User: The target is the small ribosomal subunit protein bS6 from Gammaproteobacteria: MRHYEIVFLVHPDQSEQVPAMIERYRTAIESRDGTIHRLEDWGRRQLEYPINKVHKAHYVMMNIECDKEALEEITTAFRFNDAVIRNLVITRKAAITEASPLARPAKEERPAAPAPAPVADAPAAKETAATEG

The starting design is a 65-residue minibinder: MAEKFKKLKEELKKNPEDFEKYLQIFADYREELLKDPGASPEEYEEMFKTLDFFLAMPDYLKAQQ

Backbone model:
Amino acid sequence: MRHYEIVFLVHPDQSEQVPAMIERYRTAIESRDGTIHRLEDWGRRQLEYPINKVHKAHYVMMNIECDKEALEEITTAFRFNDAVIRNLVITRKAAITEASPLARPAKEERPAAPAPAPVADAPAAKETAATEG
Amino acid sequence: MAEKFKKLKEELKKNPEDFEKYLQIFADYREELLKDPGASPEEYEEMFKTLDFFLAMPDYLKAQQ
Repeated sequence: MRHYEIVFLVHPDQSEQVPAMIERYRTAIESRDGTIHRLEDWGRRQLEYPINKVHKAHYVMMNIECDKEALEEITTAFRFNDAVIRNLVITRKAAITEASPLARPAKEERPAAPAPAPVADAPAAKETAATEG
Repeated sequence: MAEKFKKLKEELKKNPEDFEKYLQIFADYREELLKDPGASPEEYEEMFKTLDFFLAMPDYLKAQQ
């Protein structure tokens, strides 16, 4: 088991999928006796350097303790998920559990929800470019 | 703290082969910032600019070739 910090950026049009992504990563970690010590949703932010023609991203940070195989599952999932536009994996020496001022409160205190169905016919939040304003 | 992030970016530009080393330093500086109740919006802005630089580093290195 080693400590890692992961920062991943999600395409802003896919921000609603972030909770489901987190649950997948949690399952991969916990199924191998890992632990998520800190997880913070930092919200959508303007990118200083556009990535793949994207000018904003949804930032998520987590501190995890897991084996190498769980880490590989997560980083492989990032690679195959087009909604994750960038990631950083940082080896850490110890668990970090203390919440930061950047954390959005609803994300940190949400219990493991009964699996909110990834809904095939859920009314997605309408994001239309038809109206600015 | 903003100066620390700016210097870190300059060091990474000079020594891109040390990416992992500078990433560790960035994470330490960020944790110091997050724990500082007096941190200013300007310091947070510079932290995010620096994070964005690490995330964009592969494209930046190509442009320098």

How does it sit on the target?

Reply: Its second and third helices lie against the target's strands and neighbouring loops. Binder L23, F48, L51 and L55 cover a largely hydrophobic surface that includes target V7, W42, Y59, L88 and I90. Binder D28, E31 and D59 form salt bridges with target R92, R38 and R86, respectively. However plausible, all structures and binding effects here are computed, not measured.

User: Take the best design so far as the baseline. Binder K21, in helix 2, has no stable contact with the target. What does K21E do?

Reply: The candidate ranks about level with the baseline, so K21 stays. The glutamate finds no lasting partner either, which probably explains why reversing the charge matters so little.

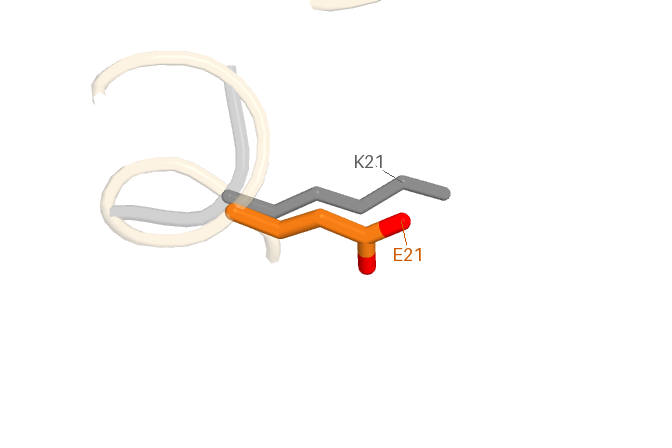
K21E, with no target residue near enough to draw; close-ups show the old side chain in gray, the new in orange and target residues in blue. Dashes in these pictures mark polar contacts in a single prediction; the text counts only contacts that most of the models share.

User: Binder K49, in helix 3, rests against target E48. What about K49N?

Reply: Predicted binding is essentially unchanged, and the substitution is dropped. Asparagine leans on E48 too, suggesting that this contact does not need a positive charge.

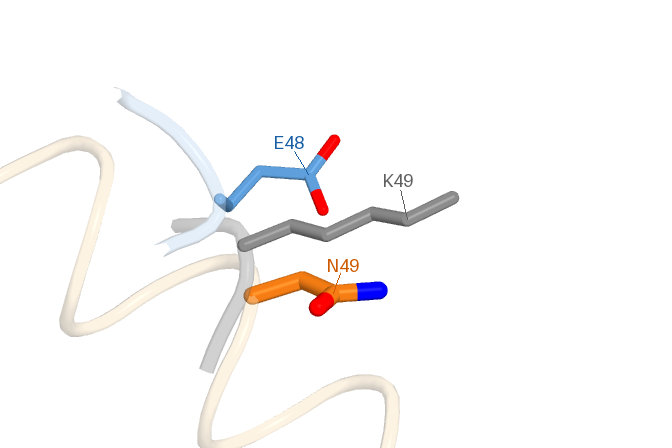
K49N beside target E48.

User: And D59L, which replaces the helix 3 aspartate paired with target R86?

Reply: It ranks about the same, so the baseline stands. Leucine only grazes R86, and the backbone hydrogen bond from binder L55 to that arginine also goes. The salt bridge seems to contribute little in this design.

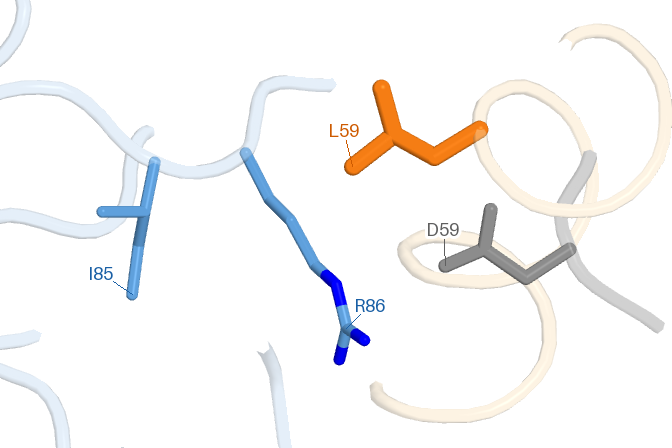
D59L near target I85 and R86, with the old binder overlaid on the new pose.

User: M1Q and L55M come together. Binder M1, in a loop, makes no regular target contact. L55, in helix 3, touches target L9, R86, N87 and L88, and its backbone hydrogen-bonds to R86. How does the pair fare?

Reply: It is expected to enhance affinity, and both substitutions enter the baseline. Q1 remains free of the target. M55 keeps the leucine's contacts and also reaches target V7, which binder L51 ceases to touch. The longer, flexible methionine may fit this hydrophobic patch better, although neither substitution is tested alone.

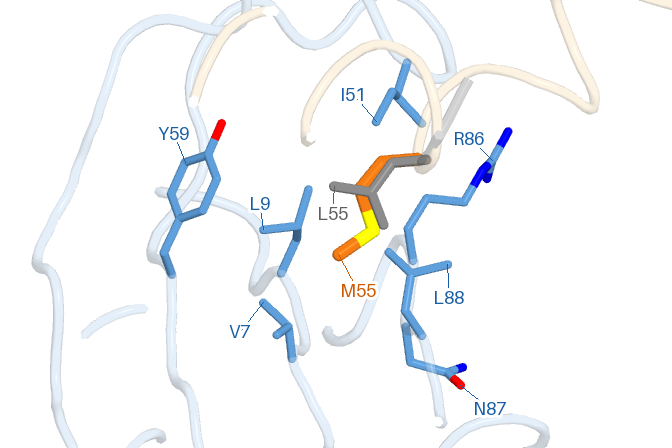
L55M among target V7, L9, R86, N87 and L88.

User: Binder P58, in helix 3, just brushes target R86. What happens with P58K?

Reply: This is predicted to strengthen binding and is carried forward. Lysine hydrogen-bonds to both the backbone and side chain of target N87, and binder E45 gains a salt bridge with target R45. Meanwhile, binder F19 and D52 lose contact with target L88 and L47, respectively, and M55 loses its backbone bond to R86. The new bonds plausibly outweigh these losses, and removing proline may also relax the helix.

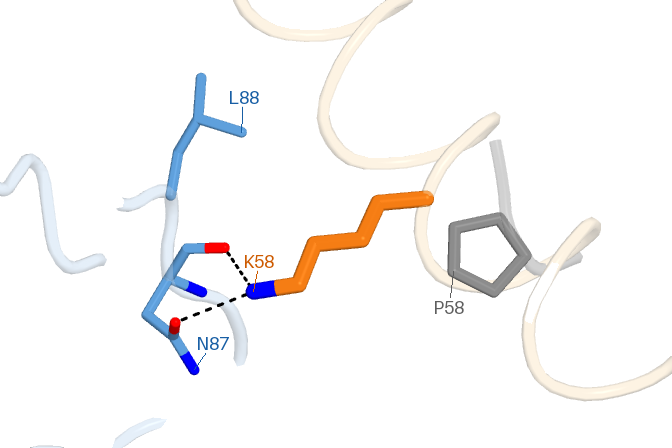
P58K with target N87 and L88, the old binder superimposed on the new pose.

User: In helix 2, binder R30 forms a salt bridge with target E5 and lies near the like charge of target R38. What does R30M give?

Reply: The candidate ranks higher and becomes the baseline. Methionine only skims target E5 and W42. Elsewhere, binder M55 picks up contact with target N87, binder L34 leaves target P101, and the E45 salt bridge disappears. Relief of repulsion from R38 may be worth more than the lost pairing with E5.

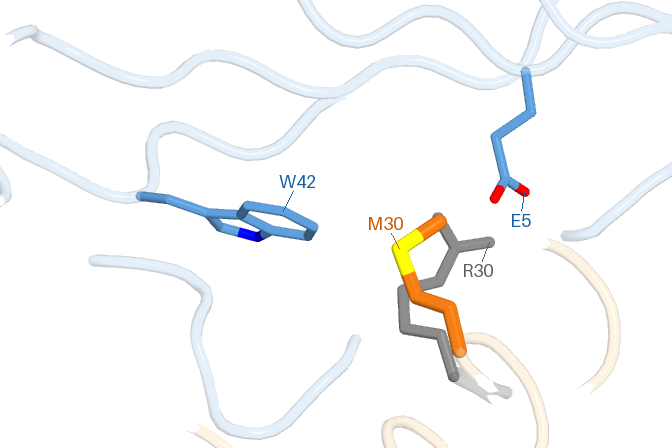
R30M next to target E5 and W42.

User: Binder F19, in helix 2, now has only a glancing contact with target L88. How about F19W?

Reply: It is predicted to diminish binding, so F19 remains. Tryptophan does settle against L88, which leaves the decline unexplained by the contacts.

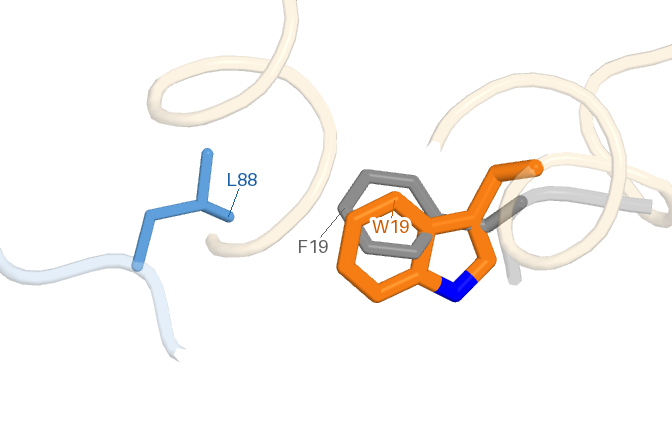
F19W beside target L88.

User: Binder D52, in helix 3, touches target E48 and Y49 and hydrogen-bonds to Y59 and the E48 backbone. What comes of D52E?

Reply: Expected affinity holds steady, and D52 is retained. Glutamate lies against target L47 and E48 and bonds to the backbones of E48 and Y49. It gives up the Y59 bond, while binder A56 loses contact with Y49, so gains and losses may cancel.

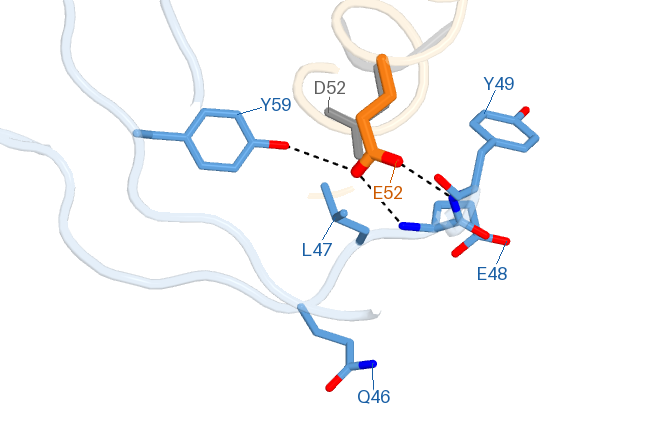
D52E with target L47, E48, Y49 and Y59.

User: Binder E31, in helix 2, pairs with target R38 and contacts target I96 and the similarly charged E5. What is the effect of E31P?

Reply: It is expected to reduce affinity sharply and is discarded. Proline keeps only a faint contact with I96. Losing the salt bridge is a likely cause, and proline, which lacks a backbone amide hydrogen, may distort the helix as well.

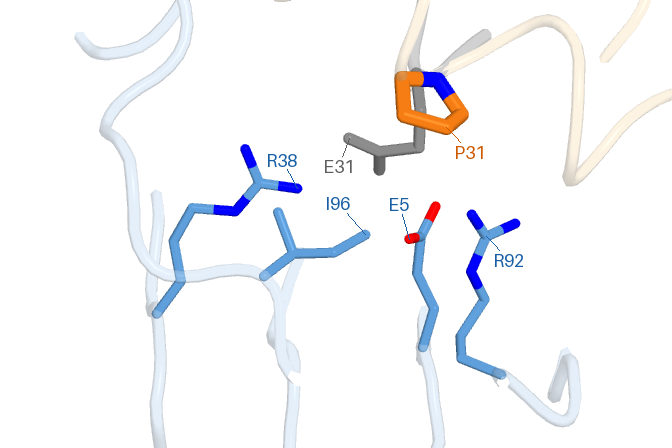
E31P amid target E5, R38, R92 and I96.

User: What about L51Q? That binder leucine, in helix 3, sits against target V7 and Y59 in the current baseline.

Reply: The candidate ranks far lower, so leucine stays. No reliable bound arrangement emerges, so the glutamine's contacts cannot be described. A reasonable inference is that burying a polar amide against this hydrophobic surface is costly.

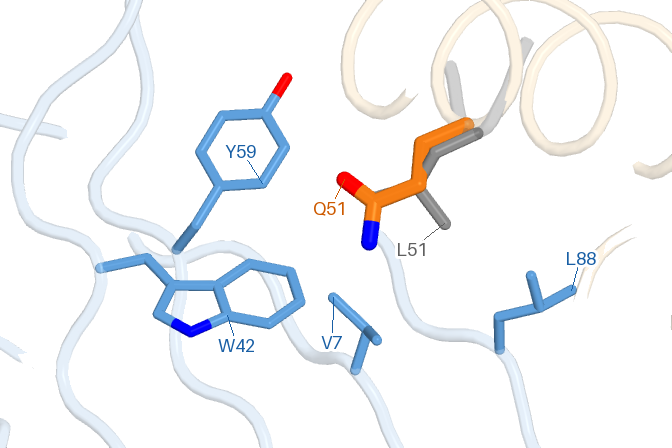
L51Q placed on the earlier design's pose, with target V7, W42, Y59 and L88.

User: Binder L34, in helix 2, contacts target W42, S100 and L102. How does L34Y compare?

Reply: There is no clear shift in predicted binding, and the baseline keeps L34. Tyrosine holds on to W42 and S100 and trades L102 for P101, apparently an even exchange along this target loop.

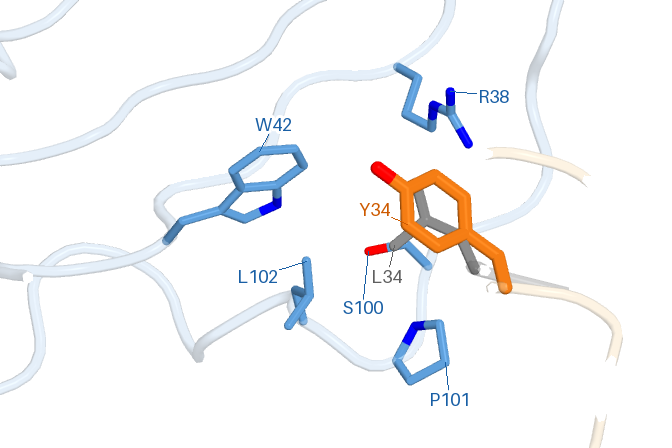
L34Y near target W42, S100, P101 and L102, with the old binder aligned to the new pose.

User: Binder Y44, in helix 3, also rests on target L102. And Y44M?

Reply: That substitution is predicted to weaken binding and is left out. Methionine still meets L102, but binder M55 loses its contact with target N87. The rigid ring may support the helix's placement better than a flexible chain does.

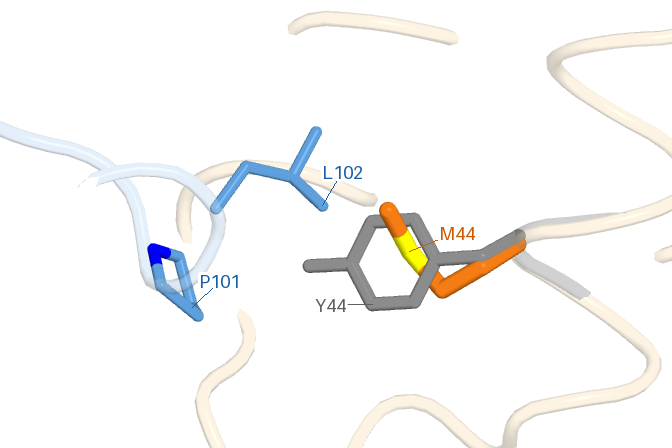
Y44M beside target P101 and L102.

User: Another candidate combines E31N with M47I. Binder E31 has its salt bridge to target R38 and contacts with E5 and I96, while M47, in helix 3, lightly touches target L102. What is the result?

Reply: It ranks much lower, and neither substitution is kept. N31 hydrogen-bonds to target E5 and R38, I47 has no persistent target contact, and binder A27 loses touch with target R92. Neutral hydrogen bonds may be a poor replacement for the salt bridge. That would agree with E31P, but M47I could share the blame.

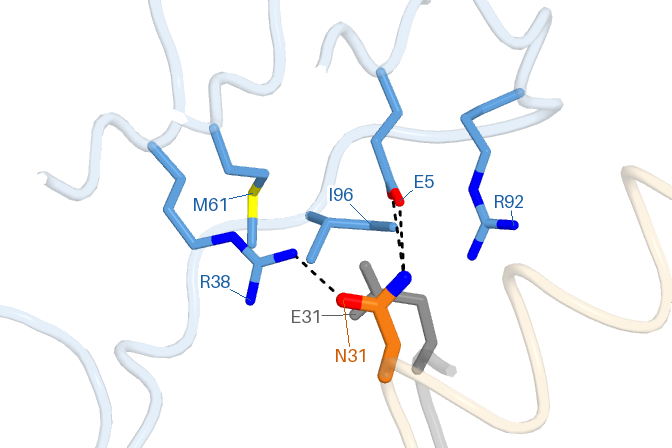
E31N with target E5, R38, R92 and I96.

User: Binder A27, in helix 2, lies against target I90 and R92. What does A27Q do?

Reply: It is predicted to weaken binding greatly, so alanine remains. Glutamine preserves those contacts, touches target E5, and hydrogen-bonds to E5 and R92, none of which explains the fall. Perhaps the larger side chain crowds a close approach, or its bonds fail to repay the cost of shedding water.

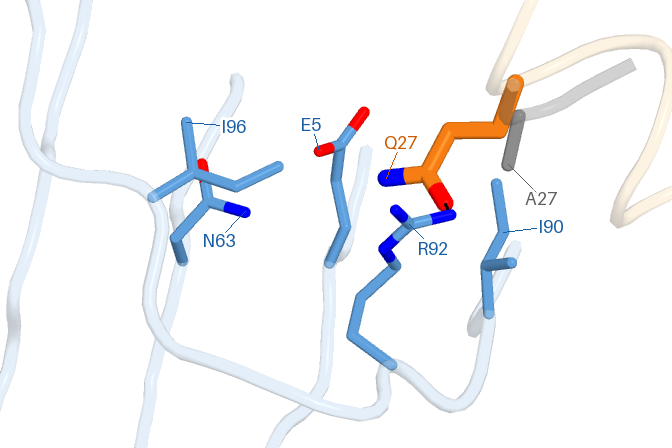
A27Q among target E5, I90 and R92.

User: Binder K58 hydrogen-bonds to the backbone and side chain of target N87. What happens with K58S?

Reply: Serine is expected to reduce affinity and is not adopted. It merely brushes target L88 and loses the N87 bonds, though binder D59 gains packing against target R86. Since both serine and proline rank below lysine, reaching N87 probably matters beyond simply removing the proline.

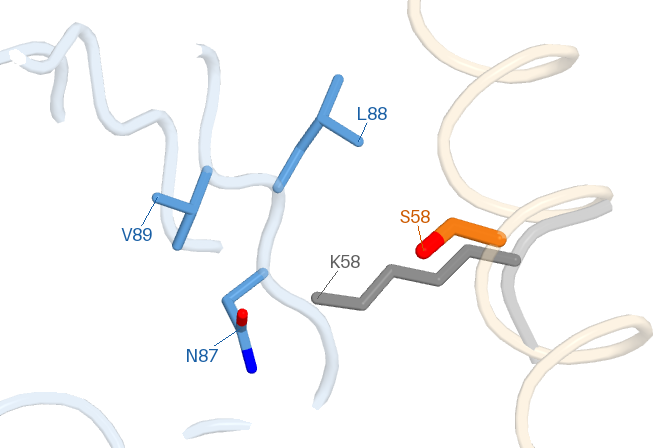
K58S near target N87, L88 and V89.

User: Binder M30 makes slight contact with target E5 and W42. How does M30V fare?

Reply: It ranks lower, leaving methionine in place. Valine makes no sustained contact with the target, so removing the original positive charge seems to be only part of the story. Methionine's reach may help, and beta-branched valine is also less suited to a helix.

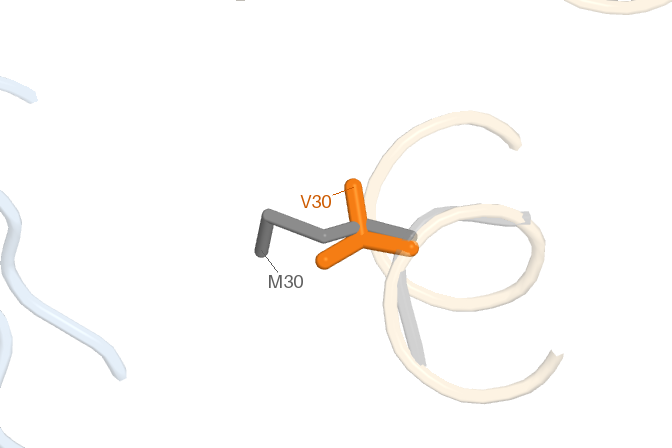
M30V, with the old binder overlaid on the new pose and no target residue close enough to show.

User: Binder K35, in helix 2, grazes target E98. What about K35R?

Reply: Predicted affinity is about the same, so K35 stays. Arginine forms a salt bridge with E98, but water may compete too well at this loop for the pair to add much.

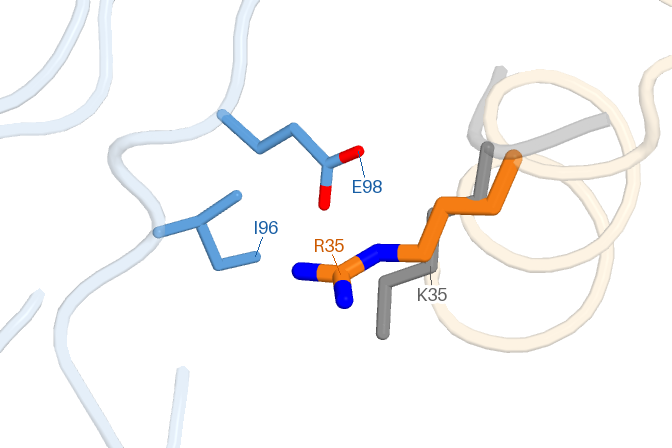
K35R beside target I96 and E98.

User: Which design is best overall?

Reply: The one carrying M1Q, R30M, L55M and P58K, which together are predicted to boost binding greatly over the start. Its interface is modelled with confidence, and its sequence is: QAEKFKKLKEELKKNPEDFEKYLQIFADYMEELLKDPGASPEEYEEMFKTLDFFMAMKDYLKAQQ

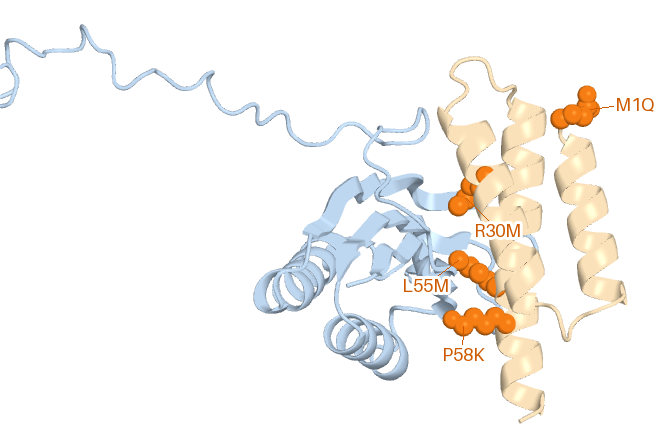
The final complex, with the target in pale blue, the binder in pale orange and side chains that differ from the start as orange spheres.

User: What does this target want from a binder?

Reply: The predictions favor a hydrophobic face on helix 3, with leucine at 51 against target V7 and Y59, and tyrosine at 44 against L102. Methionine at 55 appears to suit the patch around target V7, L9 and L88, though it arrives together with M1Q. Binder L23 and F48 extend the nonpolar interface but are untested.

Around that face, they favor glutamate at 31 to pair with target R38, a long hydrogen-bond donor such as lysine at 58 to reach target N87, a small residue at 27, and a long, uncharged one at 30. Binder positions 21, 34, 35, 49, 52 and 59 tolerate the substitutions tried, without clear gain.

They argue against a polar residue at 51, proline at 31, glutamine at 27, tryptophan at 19, methionine at 44, and short side chains at 30 or 58. Extra contacts alone do not ensure better predicted binding, as F19W, A27Q and K35R each show.